Designing a minibinder for a Bacteroides phage integrase SAM-like domain-containing protein

The target sequence, which may be one domain of the protein: MKQKLLLEMLSSTILELRANGQWGTAHVYRSARNSFSAFNDDKDIPFCKLNPNLLKRFEIYLRQRRCSWNTVSTYMKVLRAVYNRAVDNGYALYIPRLFRHVHTSVCADQRRSLDASDIGNFYR

The starting binder, 65 residues long: DDDDEDIRRGLARDFRQLRRLARAARRGRGSRATVRRQLRVVAEFIMDDDPHLRRLFRDVLRELA

Modelled complex:
Amino acid sequence: MKQKLLLEMLSSTILELRANGQWGTAHVYRSARNSFSAFNDDKDIPFCKLNPNLLKRFEIYLRQRRCSWNTVSTYMKVLRAVYNRAVDNGYALYIPRLFRHVHTSVCADQRRSLDASDIGNFYR
Amino acid sequence: DDDDEDIRRGLARDFRQLRRLARAARRGRGSRATVRRQLRVVAEFIMDDDPHLRRLFRDVLRELA
């Protein structure tokens, strides 16, 4: 079975976001793609090579380049979104707790904060 | 990359566009469901220290009411 490649799928997602008019989000995905490419010596990987140790090394790489925790978390969210889409489409196997040891926590905290704000949305 | 500000600026642009699309959907031009799905993608990237992005997010939700 031919495995889809991570950077390839990031690139196709960027085109889709641009087609939808989401240029800012497409830019975020492109920044994440470029950073992962630089980390991995401009080599793509199949999703089966994505694992917790690789993601931790990528996080360390980003911190060594002085990326803020917000930027690190943003890039990890991009990778998670693309990975989840690959699993949904049958291109990748589900890996439990793949992102457990890297920072995506900003999204979880904001989600709970937005949920508190979203209580008002139930009343609108 | 030193681009927290570029990320913030890009997300703000997308929220403003989604607000316009939500207004159009409210008037029958487009789909509220499509706007909600697109909003979820953008909202994943709201940073803890940016109340402006949070306000823009709430503005889109208000239009989708």

The site is largely helical. The binder's first helix meets target Gln22 through Thr25, along with Val28, Ser68, Thr71 and Thr74. Its second helix and the following loop reach target Gln22, Tyr29, Asn70, Lys77, Val78 and Val106, and its third helix touches target Leu114.

All structures and outcomes here are computed, so statements about binding reflect predicted interface quality, untested by experiment. Mutations are always in the binder, and each design is made from the running best, initially the starting binder.

1. Gly10 to Leu, Asp48 to Leu and Phe57 to Arg come together. Gly10 grazes target Gly24, while Asp48 and Phe57 rest against target Val106 and Leu114, respectively. After these mutations, does predicted binding go down? Yes, it goes down, and the starting binder stays. Leu10 meets target Gly24, His27 and Val28, Leu48 keeps target Val106, and Arg57 has no lasting partner. The binder shifts, and its Ile7 leaves target Val28. Leu10 may crowd the first helix's seat, though its effect is not isolated.

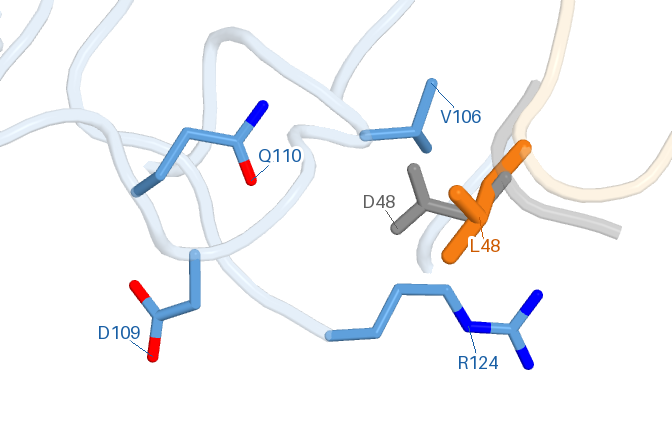
Asp48 to Leu, with the old side chain gray, the new one orange, and target Val106, Asp109, Gln110 and Arg124 blue. Here and below, any dashes link polar atoms that lie close in one sampled model; the text goes by what most predictions agree on, which may be fewer bonds.

2. Ile7 to Val shortens a side chain touching target Val28 and Thr74, and Leu61 to His changes one with no stable contact. For predicted binding, is this an upgrade or a downgrade? Neither; it is a sideways move and is not kept. Val7 holds only target Val28, but in a shifted pose binder Asp4 hydrogen-bonds to target Asn70 and binder Gln38 meets target Asn20. Gains and losses may cancel.

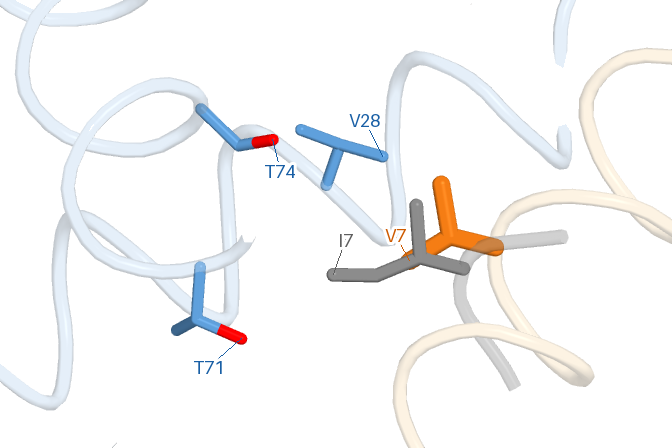
Ile7 to Val, with target Val28, Thr71 and Thr74.

3. Met47 to Asn changes a loop residue lying against target Asn70. Is predicted binding preserved? Preserved and improved, making this the running best. Asn47 hydrogen-bonds to target Asn70 and Lys77 and touches Val106. As the pose shifts, binder Asp3 and Asp4 gain hydrogen bonds to target Tyr75 and Asn70, respectively. An amide, which both donates and accepts hydrogen bonds, probably suits this polar patch better than methionine does.

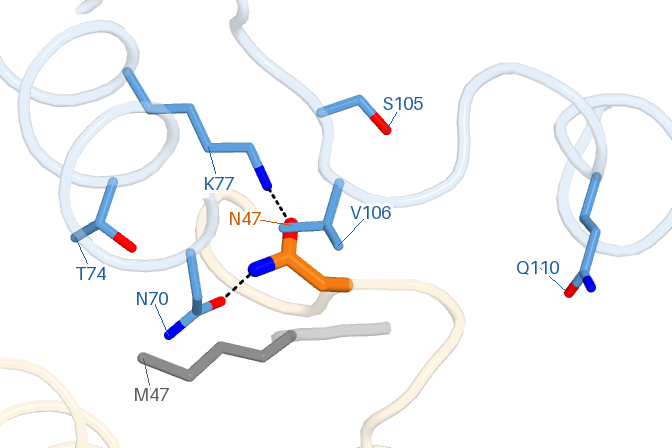
Met47 to Asn, with target Asn70, Thr74, Lys77 and Val106.

4. Arg40 to Trp replaces a second-helix residue that leans on target Phe122 and Tyr123. Is this design predicted to bind more tightly than the running best? No, predicted binding is essentially unchanged, and Arg40 stays. Trp40 finds no steady partner. Binder Arg8 gains a hydrogen bond to target Thr74, perhaps offsetting losses that include binder Asp3's bond to target Tyr75.

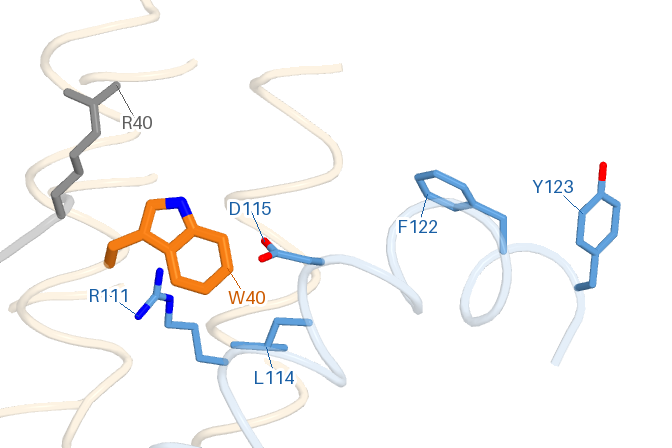
Arg40 to Trp, with target Leu114, Asp115, Phe122 and Tyr123.

5. Val42 to His, in the second helix, accompanies Asp48 to Tyr. Val42 only brushes target Gln22 and Thr25, as Asp48 does target Arg111 and Ser113. Does predicted binding go down after these mutations? Yes, it falls sharply, and both are dropped. His42 presses against target Gln22 and Thr25, hydrogen-bonding to the latter. Tyr48 meets target Asn70, and binder Asn47 loses target Val106. Either ring may crowd its surroundings, but the contacts alone do not explain so large a fall.

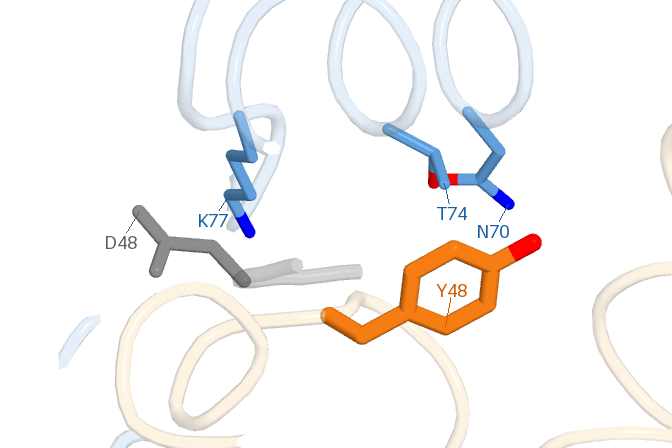
Asp48 to Tyr, with the old binder laid onto the new pose beside target Asn70, Thr74 and Lys77.

6. Asp3 to Pro changes a loop residue hydrogen-bonded to target Tyr75. Gln38 to Lys changes a second-helix residue that touches target Gln22 and bonds to it through its own backbone. Is the pair a predicted upgrade or downgrade? An upgrade, and it becomes the running best. Pro3 rests on target Thr71. Lys38 keeps the old contacts and adds packing and a hydrogen bond at target Asn20, through that residue's backbone. Proline may steady the binder's tip, and lysine suits a backbone carbonyl; either could be responsible.

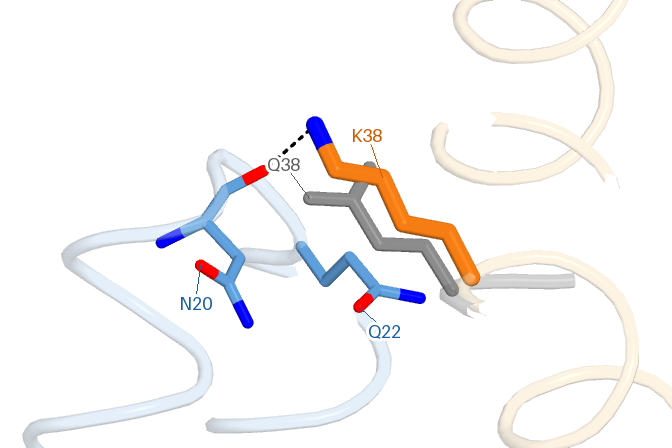
Gln38 to Lys, with target Asn20 and Gln22.

7. Gly10 to Ala and Gln17 to Arg, in the first helix, join Phe45 to Leu in the second. Gly10 skims target Gly24, Gln17 has no firm contact, and Phe45 sits against target Val28, Tyr29, Thr74, Lys77 and Val78. Is predicted binding preserved? Preserved and improved, so all three enter the running best. Ala10 nestles against target Gly24 and His27, Arg17 hydrogen-bonds to the backbone of target Gly21, and Leu45 keeps the old partners except Thr74. Binder Asp6 also bonds to target His27. The helices may seat more snugly, though no mutation can be credited alone.

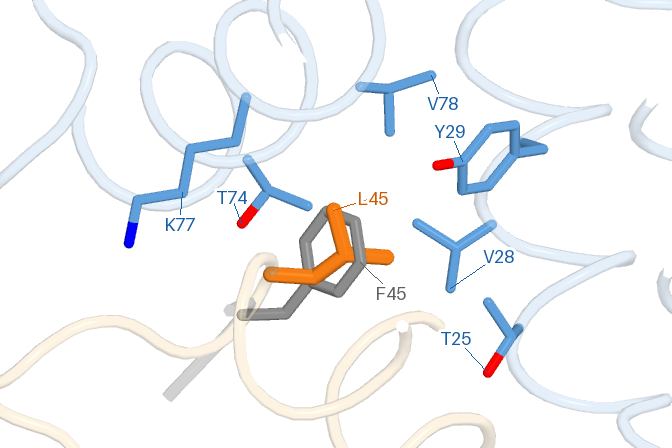
Phe45 to Leu, with target Val28, Tyr29, Thr74, Lys77 and Val78.

8. Asp2 to Asn, Leu39 to Gln and Asp48 to Trp are combined. Asp2 touches target Cys67 and hydrogen-bonds to Ser68 and Thr71; the others have no stable partners. Is modelled binding tighter than in the running best? No, it is essentially unchanged, and the design is set aside. Asn2 lets go, Gln39 stays free, and Trp48 reaches target Phe122. Binder Asp4 takes over bonding to target Ser68 and Thr71, which may cover the loss.

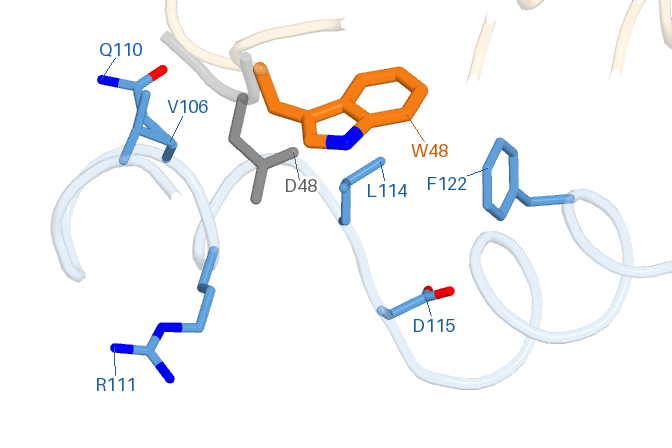
Asp48 to Trp, with target Val106, Arg111, Leu114 and Phe122.

9. Arg54 to Leu replaces a third-helix residue that forms a salt bridge with target Asp115. After this mutation, does predicted binding go down? No, it stays level, and Arg54 remains. Leu54 lies against target Ile119, so hydrophobic packing may substitute for the charge pair.

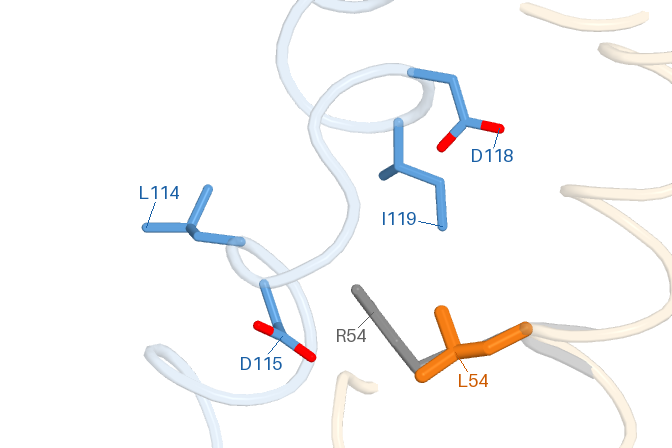
Arg54 to Leu, with target Leu114, Asp115, Asp118 and Ile119.

10. Asp6 to Asn, Arg13 to His and Asp14 to Met all alter the first helix. Asp6 hydrogen-bonds to target His27, and Arg13 grazes target Trp23. Asp14 bonds to the backbone of target Gly24 and Thr25 and to the Thr25 side chain. For predicted binding, is this an upgrade or a downgrade? A large downgrade, and it is discarded. No reliable pose emerges, so new contacts cannot be read. Losing Asp14 is a plausible cause, since a carboxylate suits exposed backbone NH groups near the start of a helix, but the other mutations may contribute.

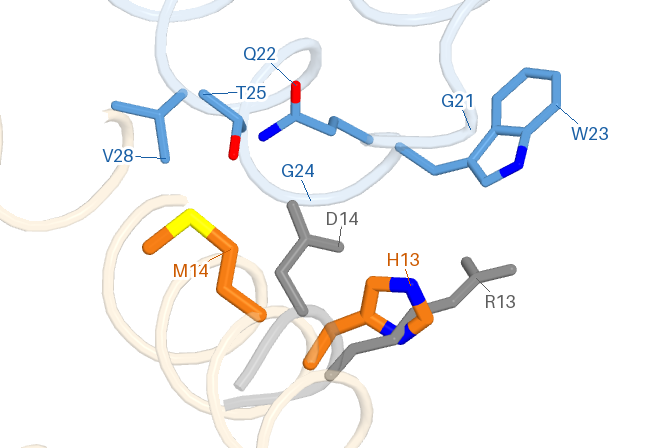
Asp14 to Met and Arg13 to His, with target Gln22, Trp23, Gly24 and Thr25.

11. Leu39 to Ala trims a residue with no steady contact, and Phe57 to Trp enlarges one now touching target Ile119. Is predicted binding preserved? Yes, essentially preserved, and the running best stands. Neither new residue holds the target, suggesting that the Phe57 contact is dispensable.

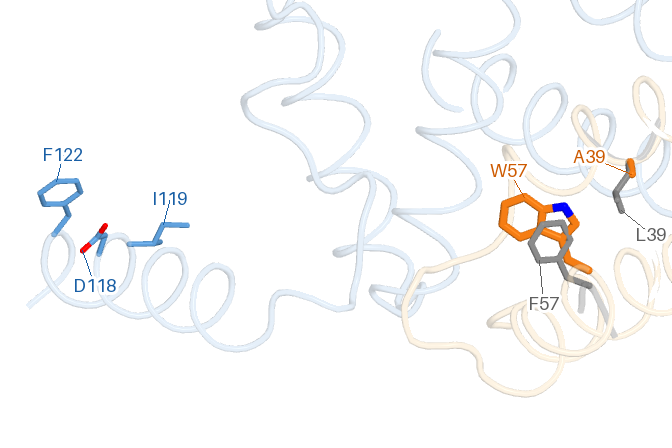
Phe57 to Trp and Leu39 to Ala, with target Asp118, Ile119 and Phe122.

12. Leu45 to Gln comes with Asp49 to His and Arg58 to Tyr. Leu45 sits among target Val28, Tyr29, Lys77 and Val78, Asp49 touches target Val106, and Arg58 has no regular partner. Is this design predicted to bind more tightly? No; predicted binding is weaker, and it is dropped. Gln45 makes only glancing contacts, His49 keeps target Val106, and Tyr58 brushes target Leu114. A polar amide probably suits Leu45's largely hydrophobic patch poorly, although the effect is not isolated.

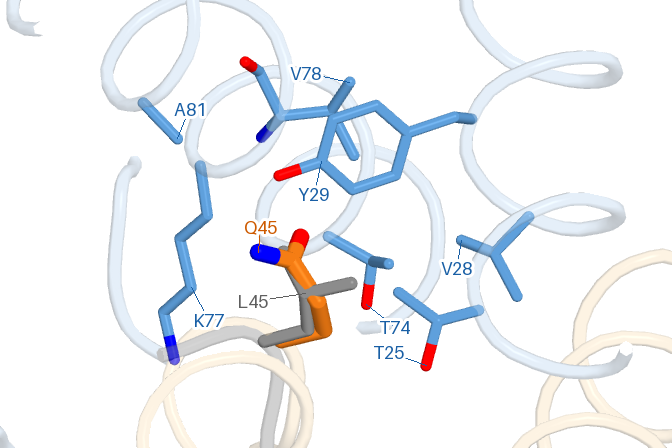
Leu45 to Gln, with target Val28, Tyr29, Lys77 and Val78.

13. Leu61 to Met changes a third-helix residue now resting on target Phe122. Does predicted binding go down? No, it stays level, and Leu61 is retained. Met61 makes no lasting contact, so this packing seems to contribute little.

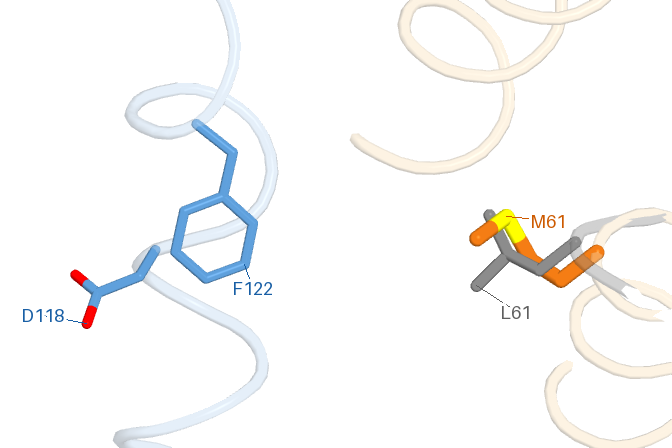
Leu61 to Met, with target Asp118 and Phe122.

14. Ile7 to Leu reshapes the side chain against target Val28 and Thr74. Is it a predicted upgrade or downgrade? Neither; a sideways move, so Ile7 stays. Leu7 keeps those partners and adds target Tyr75, while binder Glu44 loses its salt bridge to target Arg80. The position appears to accept various modest aliphatic side chains.

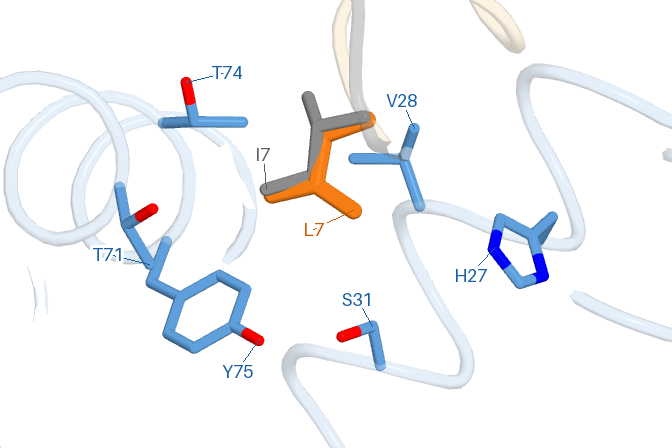
Ile7 to Leu, with target Val28, Thr74 and Tyr75.

15. Arg36 to Val, Arg54 to Asn and Phe57 to Lys come together. Arg36 skims target Phe122, Arg54 pairs with target Asp115, and Phe57 touches target Ile119. Is predicted binding preserved? Yes, essentially preserved, with no change to the running best. None of the new residues engages the target steadily, which suggests this edge of the interface carries little weight.

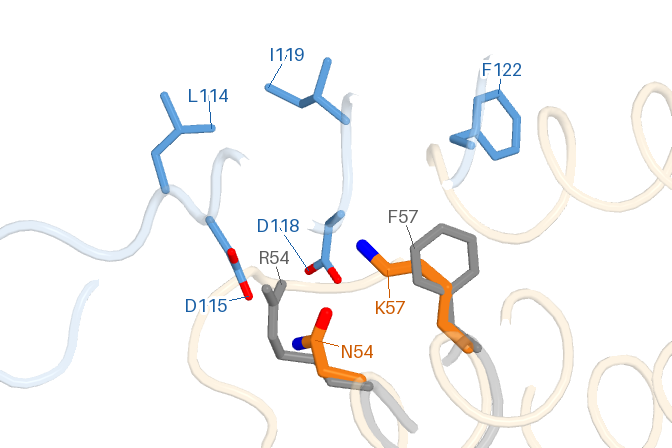
Phe57 to Lys and Arg54 to Asn, with target Asp115, Ile119 and Phe122.

16. Lys38 to Arg accompanies Leu45 to Phe. Lys38 holds target Asn20 and Gln22, and Leu45 contacts target Val28, Tyr29, Lys77 and Val78. Is modelled binding tighter than in the running best? No; it is weaker, and neither mutation is kept. Arg38 reproduces lysine's contacts, whereas Phe45 trades target Val28 for Thr74. Nearby, binder Ile46 loses its backbone bond to target Lys77, and binder Asn47's bonds rearrange. The ring may unsettle the adjoining loop, though arginine could share the blame.

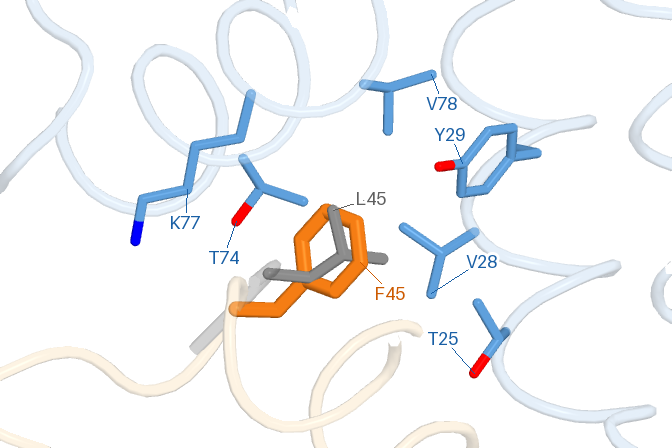
Leu45 to Phe, with target Val28, Tyr29, Thr74, Lys77 and Val78.

17. Asp2 to Leu, Ile7 to Tyr and Val42 to Tyr are combined. Asp2 holds target Cys67, Ser68 and Thr71, Ile7 lies on target Val28 and Thr74, and Val42 brushes target Gln22 and Thr25. After these mutations, does predicted binding go down? Yes, steeply, and the design is discarded. Leu2 moves to target His27 and Ser31, Tyr7 makes only faint contact, and Tyr42 hydrogen-bonds to target Gln22 and Thr25. Binder Pro3 and Asp6 lose their hold on target Thr71 and His27, so the added bulk may displace the first helix.

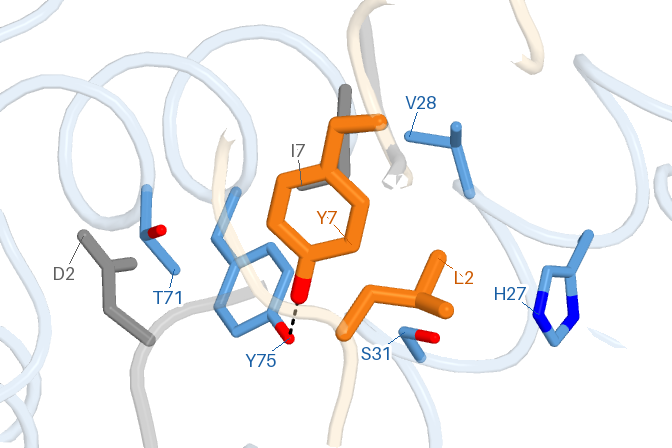
Asp2 to Leu and Ile7 to Tyr, with the old binder laid onto the new pose beside target His27, Val28, Ser31 and Thr71.

18. Val42 to Ser changes the residue lightly touching target Gln22 and Thr25. For predicted binding, is this an upgrade or a downgrade? Neither; a sideways move, and Val42 stays. Ser42 hydrogen-bonds to both target residues, perhaps merely replacing bonds to water. Histidine and tyrosine also bond here, in designs that fare far worse, so size may matter more than polarity.

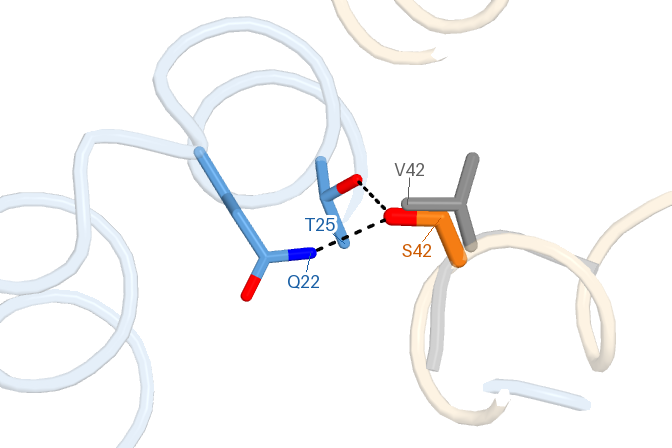
Val42 to Ser, with target Gln22 and Thr25.

The overall best is design 7, which carries Asp3 to Pro, Gly10 to Ala, Gln17 to Arg, Gln38 to Lys, Phe45 to Leu and Met47 to Asn. Its interface is confidently modelled, and it is predicted to bind far better than the starting binder.

Its sequence: DDPDEDIRRALARDFRRLRRLARAARRGRGSRATVRRKLRVVAELINDDDPHLRRLFRDVLRELA

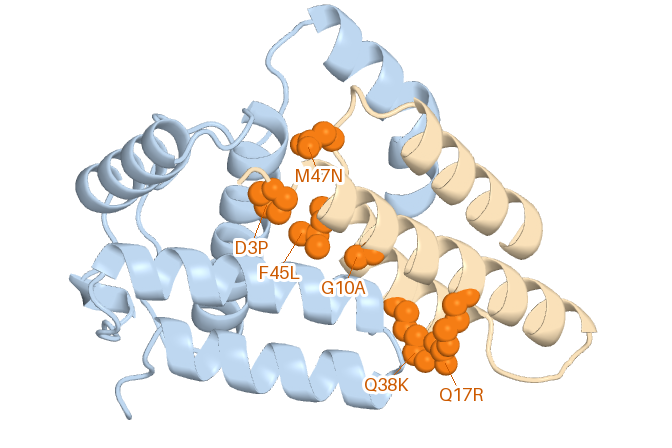
The whole final complex, with the target pale blue, the binder pale orange, and side chains that differ from the start as orange spheres.

The predictions favor an interface carried by the binder's first two helices and the loop after them. In the first helix, they favor a modest aliphatic residue at position 7 against target Val28, a small Ala10 against target Gly24 and His27, and Asp14 bonding to target Gly24 and Thr25. Binder Arg17 and Lys38 reach the target backbone at Gly21 and Asn20, and binder Leu45 fits the patch around target Val28, Tyr29 and Val78. These preferences, like binder Pro3, rest mostly on combined mutations. The only isolated gain is binder Asn47, whose final partners are target Asn70, Ser73, Thr74 and Lys77.

The predictions disfavor designs with bulky side chains at binder positions 10 or 42, tyrosine at 7, glutamine or a restored phenylalanine at 45, or the loss of Asp14, although each comes with other mutations. They are largely indifferent to the contacts of binder positions 40, 54, 57 and 61. Overall, they favor side chains matched to the central site in size and polarity over larger ones that simply touch more of the target.